Engineer: The target is a transposase DDE domain-containing protein from Bacillota: MSKRNSYSKTDPDATFMHMKDDHMRNGQLKPAYNVQIAVESEYVTGVGIFDDRNDIATLIPMLNNMKEKLGHKYLNVIADSGYESEENYLYLEANEQIHYIKPQTYEKWKKRNFKNDISKRENMRYDAESDFYICHNNRKLIPTSIIHRTSASGYKSEVTVYECENCDNCIHKIKCTKAKGNRKIQVSKVFVKNREISYKNITTEFGIKLRINRSIQVEGAFGILKSDYDNTWKK

The starting nanobody, numbered sequentially along its chain, is: EVQLVESGGGLVQPGRSLTLSCAASGSLTDLDILGWYRQAPGKQRELVAAIDDEYAKYADSVKGRFTISRDNAKNSIYLQMNSLRPEDTALYYCARTEVFRPGVLYWGQGTQVTVSS

Computed backbone of the complex, before any changes:
């Protein structure tokens, strides 16, 4: 007998997780496949198998495949830090989907040695109205150039180079930069903005709940896949 | 209260050497950055050398001639000045700061170095 005879019209949540081949232990190395699992509530809604070594590159194809097969897209997309990229952020934004992607630096941001590192851009103040950073020694880093980049996938981005106006006679330079000249930082404004949005989203009460549910479902779904290797799915 | 006391300044001939010393009243930790600044008459104070717990950095004008060192057991830093030139004539200040605080927190009183025939 069906436990539930229907979903309501749309479940807005999708959870993405990565299952690496290295969890399959018998004392031998197996050929590596990148297995992607999408979960909604307690049901596996998608499985993708890729020979791509890069989790980042699998998110967009997986979402497109799920949209095509399911006939709808999810409002909320939950993924761990292996999926964080500017391209993935912009894809989700363009599709009016809310990203709950864990920033790759999230665990680093909590540590005391990161919070105390004066060389980190994240520890500099930013004046958004005038578009400059302020370093630890209260000097301005102003925009001096823009670098245009193209990724392997063809994604084009802009990186703004901010340079300190003058690092002369700064006793803190020894802890700030190894460069001979003035301190520089490279900032993708689009990436930083989206990372801040994703950080805010994952730290809300709702975002925390979504991430907790993903962890529980990942453990259960992962165990089922290993024991049911003949490709039988629960319904 | 942290105090910095410099010594070792004096009058020397060009090409000779001097060693400056700076004794700190408190213990030096891995969070301290210390250094030597100098100020010639009518000029701005300039950083000569800086040292933390692992590394040293030097102004280009003194690289290869000056060496900064740090002795944590004696709570002191030193500046070995070799091949002195008349343009090295200045009042030399010991400076101390902490990694997490902007600027220089403590200045010494300064010691005069005069390089003249």
């Amino acid at each position: 007998m069906s436990k539930r005879n229907s979903y309501s019209k749309t479940d807005p949540d999708a959870t993405f997780m990565h299952m690496k081949d290295d969890h399959m232990r018998n004392g031998q190395l197996k050929p590596a496949y990148n297995v992607q699992i999408a979960v909604e509530s307690e049901y596996v809604t998608g499985v993708g198998i890729f020979d791509d070594r890069n989790d980042i590159a699998t998110l967009i194809p997986m979402l497109n495949n799920m949209k095509e097969k399911l006939g709808h897209k999810y409002l909320n997309v939950i993924a761990d830090s292996g999926y964080e990229s500017e391209e993935n952020y912009l894809y989700l934004e363009a599709n009016e989907q809310i990203h709950y992607i864990k920033p790759q630096t999230y665990e680093k941001w909590k540590k005391r040695n990161f919070k105390n590192d004066i060389s980190k851009r994240e520890n500099m103040r930013y004046d958004a109205e005038s578009d400059f950073y302020i370093c630890h020694n209260n000097r301005k880093l102003i925009p001096t150039s823009i670098i245009h980049r193209t990724s392997a996938s063809g994604y084009k981005s802009e990186v703004t180079v901010y340079e300190c106006e003058n690092c002369d006679n700064c006793i803190h330079k020894i802890k700030c930069t190894k460069a001979k000249g003035n301190r520089k930082i490279q900032v993708s404004k689009v990436f930083v903005k989206n990372r801040e949005i994703s950080y805010k989203n994952i730290t809300t009460e709702f975002g925390i709940k979504l991430r907790i549910n993903r962890s529980i479902q990942v453990e259960g779904a992962f165990g089922i896949l290993k024991s049911d290797y003949d490709n039988t799915w629960k319904k | 209260e942290v105090q910095l006391v410099e010594s070792g300044g004096g009058l020397v001939q060009p090409g000779r050497s001097l060693t400056l010393s700076c004794a700190a009243s408190g213990s030096l930790t891995d969070l301290d950055i210390l250094g030597w600044y100098r100020q010639a008459p009518g000029k701005q104070r300039e950083l000569v050398a800086a040292i933390d717990d692992e590394y040293a950095k030097y102004a280009d004008s003194v690289k290869g001639r000056f060496t900064i060192s740090r002795d944590n057991a004696k709570n002191s830093i030193y500046l070995q000045m070799n091949s002195l030139r008349p343009e090295d004539t200045a009042l030399y200040y010991c400076a101390r700061t902490e990694v997490f605080r902007p600027g220089v927190l403590y200045w010494g009183q300064g010691t005069q170095v005069t390089v003249s025939s």

Analyst: Every structure and outcome here is computed, with each replacement judged from a predicted interface rather than a measurement.

Engineer: In the binder's CDR3, Gly103 hydrogen-bonds through its backbone to the target's Asn137 and His172. What does Gly103Glu do?

Analyst: This mutant underperforms the starting design by a wide margin in silico. It has no reliable binding arrangement, so its contacts cannot be read. A backbone this close to the target may leave no room for a side chain. The starting design remains the parent.

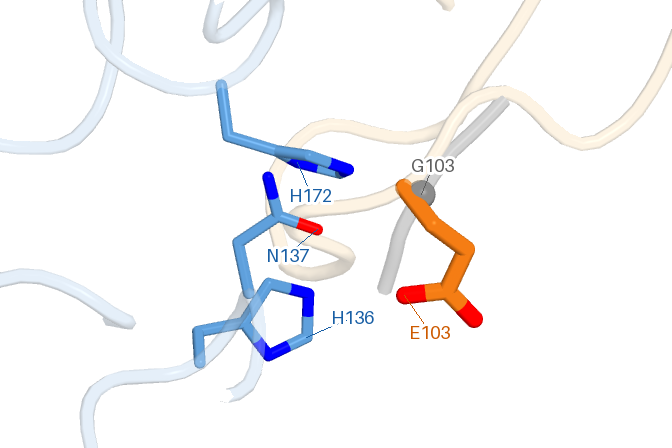
Gly103Glu is laid onto the parent's pose, with the old residue in gray, the new side chain in orange and the target's His136, Asn137 and His172 in blue. The close-ups each come from a single predicted structure, whose polar contacts are dashed; the discussion ignores those that don't recur across predictions.

Engineer: And Gly103Leu, which puts an uncharged side chain at those same backbone contacts?

Analyst: Predicted binding is again far weaker, with no dependable pose. Since leucine and glutamate fare alike, charge alone is an unlikely cause. The loop probably needs glycine's small size or its unusual backbone freedom, and glycine stays.

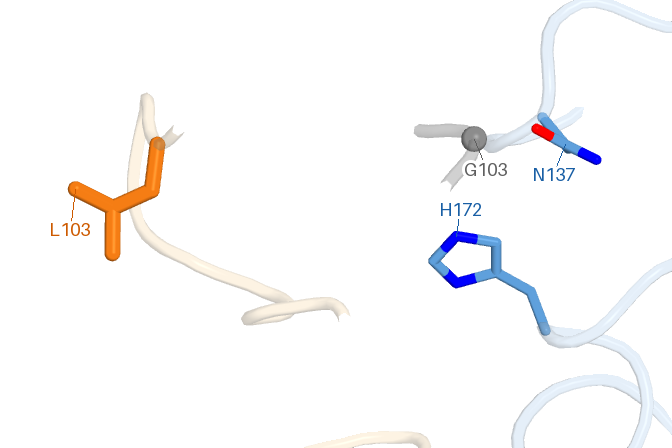
Gly103Leu is overlaid on the parent's pose beside the target's Asn137 and His172.

Engineer: Tyr55 in CDR2 only grazes the target's Ile174. How does Tyr55Val compare?

Analyst: It is about level with the parent in silico. Valine packs against Ile174, but the closer contact brings no clear advantage, which suggests that either side chain can serve beside this hydrophobic residue. The parent keeps its tyrosine.

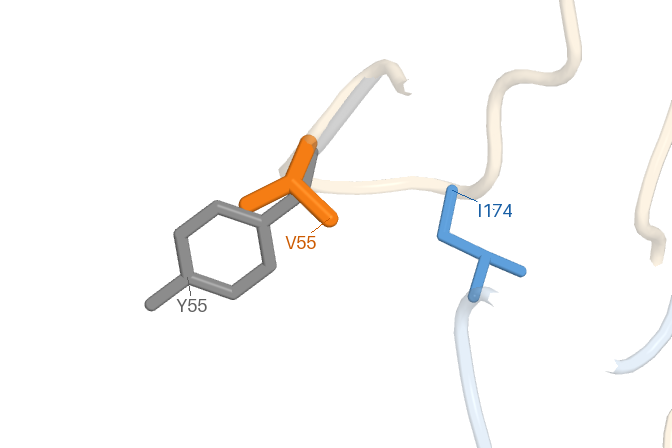
Tyr55Val is shown next to the target's Ile174.

Engineer: Ile33 in CDR1 rests against the target's Ile171, Ile174 and Lys175. What happens with Ile33His?

Analyst: Predicted binding is much weaker, and the mutant cannot be placed on the target with confidence. Those helical target residues offer two branched hydrocarbon side chains and the nonpolar stem of a lysine. Isoleucine plausibly matches that surface better than a flat, polar histidine ring, and it is retained.

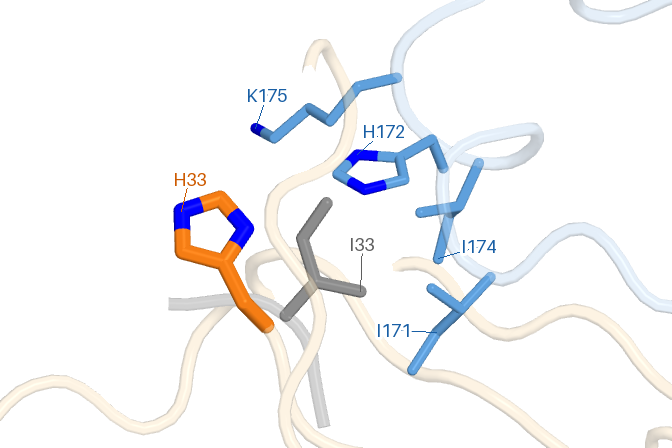
Ile33His is superimposed on the parent's pose among the target's Ile171, His172, Ile174 and Lys175.

Engineer: Asp52 in CDR2 lies against the target's Ile174 and Lys175, forming a salt bridge with the lysine. What about Asp52Gln?

Analyst: In silico, it underperforms heavily, and no trustworthy pose emerges. Glutamine can still form hydrogen bonds, but it is longer and neutral. The likely cost is the loss of a short, negatively charged partner for Lys175, so Asp52 stays.

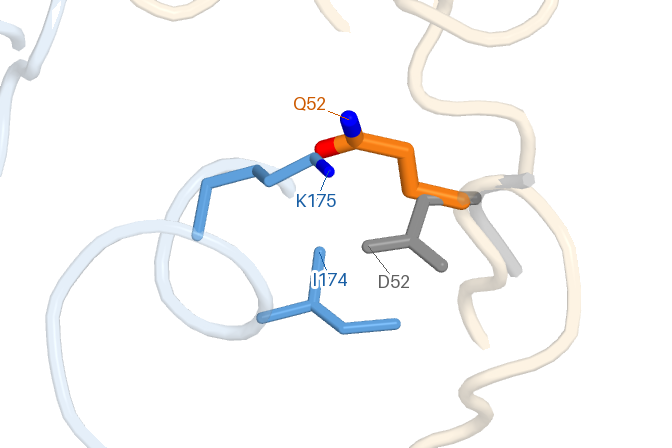
Asp52Gln is laid onto the parent's pose near the target's Ile174 and Lys175.

Engineer: Leu105 in CDR3 has no consistent contact with the target. What comes of Leu105Val?

Analyst: This mutant outperforms the parent in silico and takes its place. Valine itself only brushes the target's Ile171 and His172, but contacts shift around it. The binder's Leu31 now meets the target's Asn116, its Ile33 reaches the target's His172, and its Glu98 backbone hydrogen-bonds to the target's His136.

In exchange, binder Lys57 loses its hydrogen bond to the backbone of target Thr177, and binder Val99 gives up both a backbone bond to target His136 and its packing against target Lys175. Removing leucine's bulk may let the loops settle more comfortably.

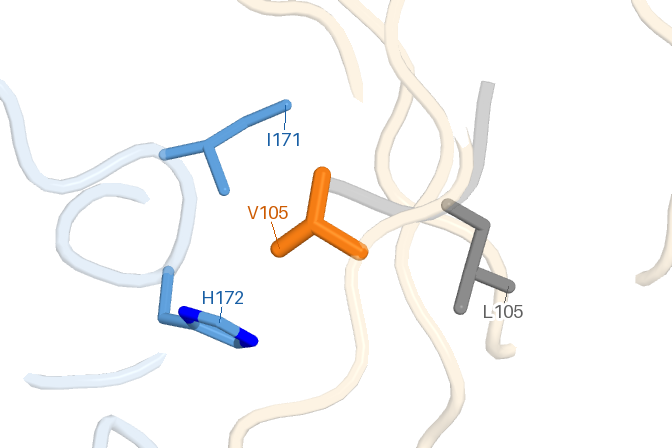
Leu105Val appears with the target's Ile171 and His172.

Engineer: With Val105 carried forward, what does Thr97Ala do? That CDR3 threonine sits against the target's Ile171 and His172.

Analyst: Predicted binding is stronger, and this mutant becomes the parent. Alanine keeps both contacts. Elsewhere, the binder's framework Tyr37 gains packing against target Asn169, while binder Leu31 parts from target Asn116. A methyl group seems sufficient here, perhaps because it fits the helix without having to accommodate threonine's branch and hydroxyl.

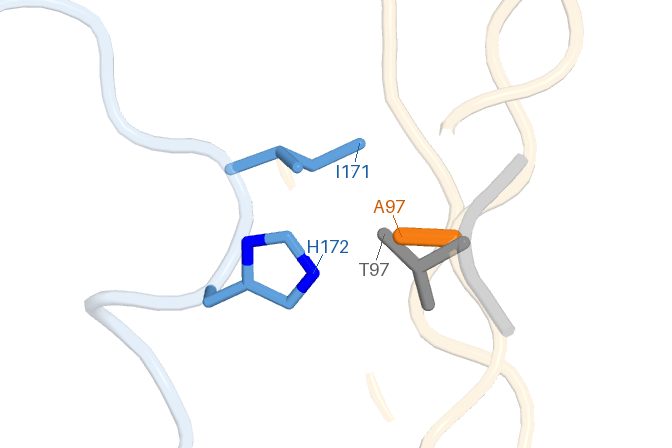
Thr97Ala is seen beside the target's Ile171 and His172.

Engineer: Ala50 in CDR2 makes light contact with the target's Ile171 and Ile174. How does Ala50Asp fare?

Analyst: It greatly underperforms in silico. The binder adopts a different pose, in which Asp50 forms a salt bridge with the target's Arg112. A charge is probably costly beside the two isoleucines, and the new ion pair comes with a poorer arrangement overall. A salt bridge alone is thus no evidence of improvement, and the parent keeps Ala50.

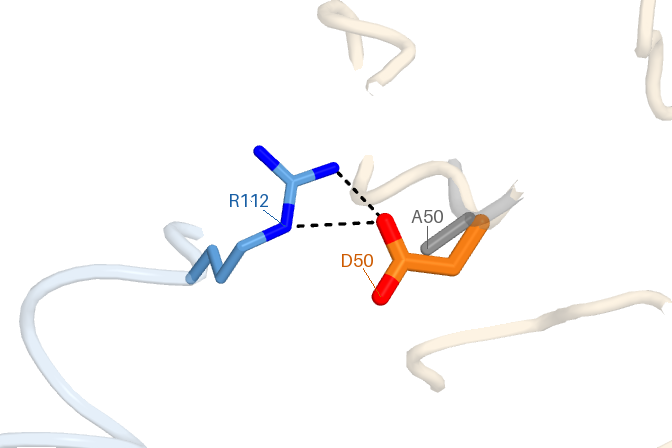
Ala50Asp is shown with the target's Arg112, with the parent laid onto the mutant's pose.

Engineer: Gly35 in CDR1 just reaches the target's Ile171. What is the effect of Gly35Ser?

Analyst: Far weaker binding is predicted, with no well-defined placement. Serine is a small addition, but even that may crowd Ile171 or the neighbouring binder residues, and it brings a hydroxyl toward a nonpolar surface. Glycine is kept.

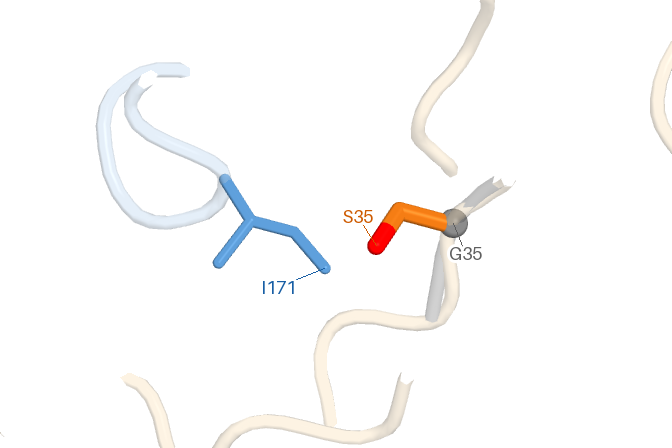
Gly35Ser is overlaid on the parent's pose by the target's Ile171.

Engineer: Back at the binder's Asp52, which touches target Ile174 and pairs with target Lys175, what does Asp52Trp give?

Analyst: The mutant underperforms severely in silico and has no credible pose. Tryptophan offers plenty of hydrophobic surface, but it removes the charge and adds bulk, as glutamine does. Together the two replacements point to a need for a compact acidic residue, though they cannot separate charge from size. Aspartate remains.

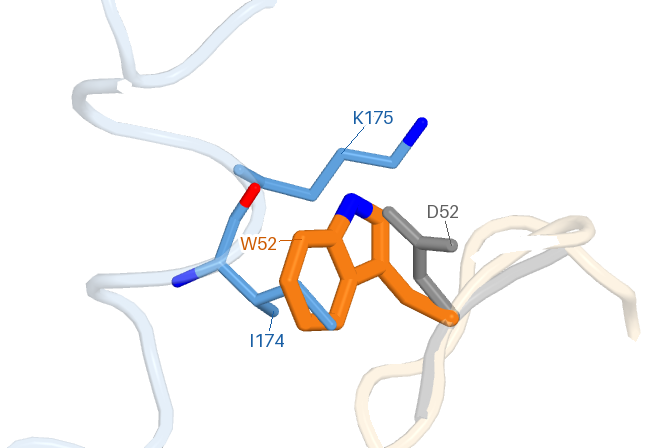
Asp52Trp is superimposed on the parent's pose with the target's Ile174 and Lys175.

Engineer: The binder's Val105 skims the target's Ile171 and His172. What if it becomes polar, as in Val105Ser?

Analyst: Predicted binding is essentially unchanged. Serine has no lasting target contact. Backbone hydrogen bonds appear from binder Asp30, Arg101 and Gly103 to target Lys175, His136 and Asn137, respectively. Meanwhile His136 loses its bonds to the binder's Glu98 and Gly103 and its packing with the binder's Pro102.

Because serine does about as well as valine, being smaller than leucine probably matters more here than touching the target. The parent retains Val105.

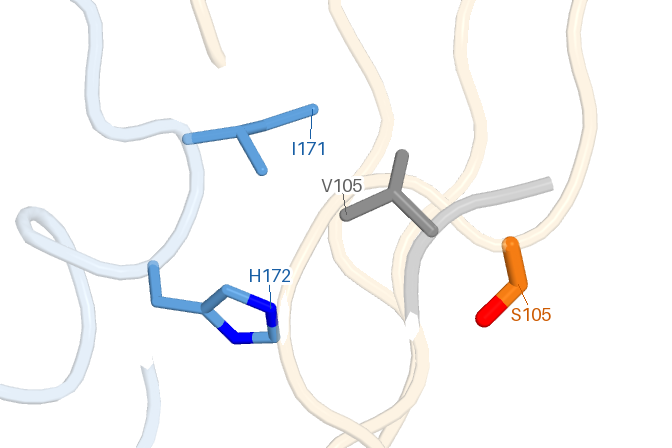
Val105Ser is drawn with the target's Ile171 and His172.

Engineer: Glu98 in CDR3 uses its backbone to hydrogen-bond to the target's His136. What follows from Glu98Phe?

Analyst: It outperforms the parent in silico and is carried forward. Phenylalanine preserves that backbone bond. Binder Leu31 regains its contact with target Asn116, and binder Val99 with target Lys175, while packing is lost between binder Ile33 and target Ile174 and between binder Ala97 and target Ile171.

The ring makes no evident contact with the target, so the contacts do not really explain the gain. An indirect effect on the shape or charge of CDR3 is possible.

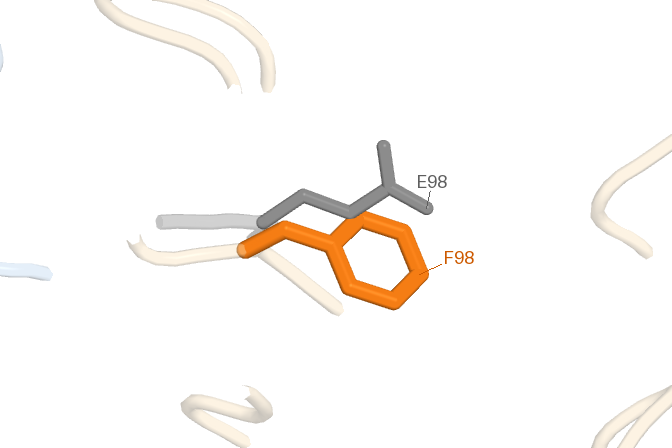
Glu98Phe is shown with no target residue near enough to be drawn.

Engineer: The binder's Ile33 now lies against the target's Ile171, His172 and Lys175. How does Ile33Glu compare?

Analyst: Binding is predicted to be much weaker, and the mutant's position on the target is uncertain. Glutamate could in principle pair with Lys175, but it would also put a charge against Ile171. As with histidine, the likely problem is a polar group where nonpolar packing is needed. Ile33 stays.

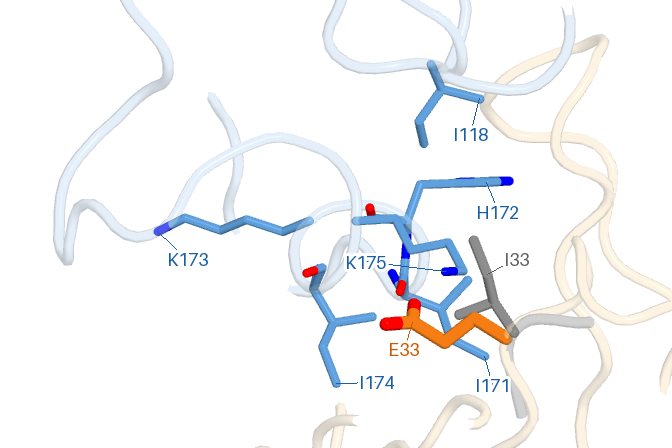
Ile33Glu is laid onto the parent's pose amid the target's Ile118, Ile171, His172, Lys173, Ile174 and Lys175.

Engineer: In this parent, the binder's Gly103 shares a backbone-to-backbone hydrogen bond with the target's His136. What does Gly103Ile do?

Analyst: It underperforms by a large margin in silico, leaving no reliable pose to inspect. Isoleucine branches close to the backbone and restricts its angles. Taken with glutamate and leucine, it suggests that this stretch of CDR3 depends on the close approach or flexibility that glycine allows. The parent is unchanged.

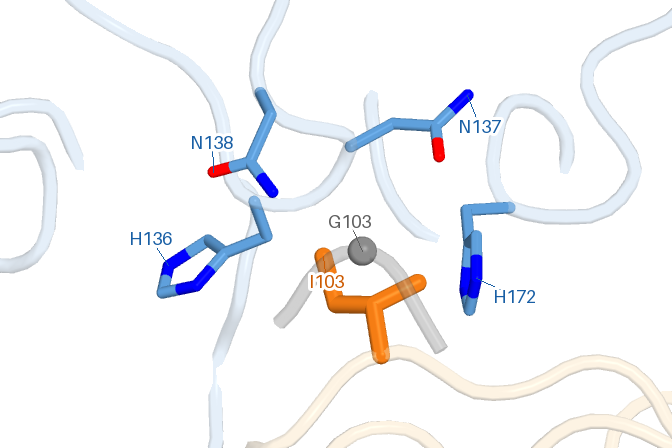
Gly103Ile appears with the target's His136, Asn137, Asn138 and His172.

Engineer: Which design ranks highest overall?

Analyst: The one combining Thr97Ala, Glu98Phe and Leu105Val, all in CDR3. Its predicted binding is far stronger than the starting design's, although the modelled interface is only moderately certain.

Its sequence is: EVQLVESGGGLVQPGRSLTLSCAASGSLTDLDILGWYRQAPGKQRELVAAIDDEYAKYADSVKGRFTISRDNAKNSIYLQMNSLRPEDTALYYCARAFVFRPGVVYWGQGTQVTVSS

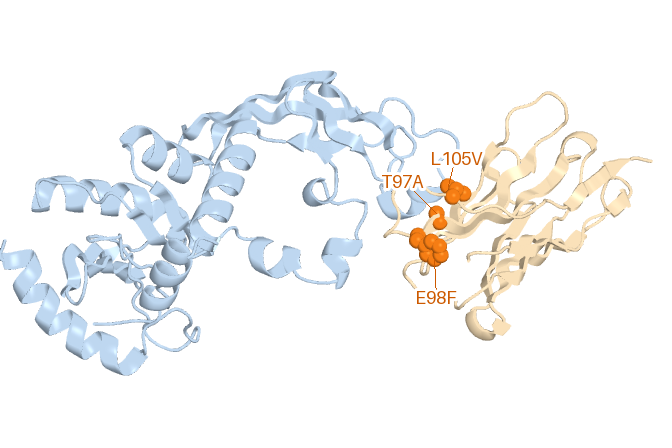
The whole final complex shows the target in pale blue and the binder in pale orange, with the side chains from Thr97Ala, Glu98Phe and Leu105Val as orange spheres.

Engineer: What does this target want from a binder?

Analyst: The predictions favor nonpolar packing on the target helix bearing Ile171, His172, Ile174 and Lys175, together with acidic partners for that lysine. On the binder, this means a hydrophobic Ile33, small residues at Gly35 and Ala50, and a compact acid at Asp52. The binder's Asp53 also pairs with the lysine, and its framework Tyr37 and Leu47 hold target Asn169 and Ile171, though no mutant tests those three binder positions.

In CDR3, the predictions favor glycine at 103 and phenylalanine over glutamate at 98, both bonding through their backbones to target His136. They also prefer alanine to threonine at 97 and something smaller than leucine at 105. Binder Leu31 and Val99 extend the interface to target Asn116, while binder position 55 accepts tyrosine or valine.

The replacements to avoid, by these predictions, are polar or charged residues at binder positions 33, 35 and 50, larger neutral ones at 52, and bulky side chains at 103.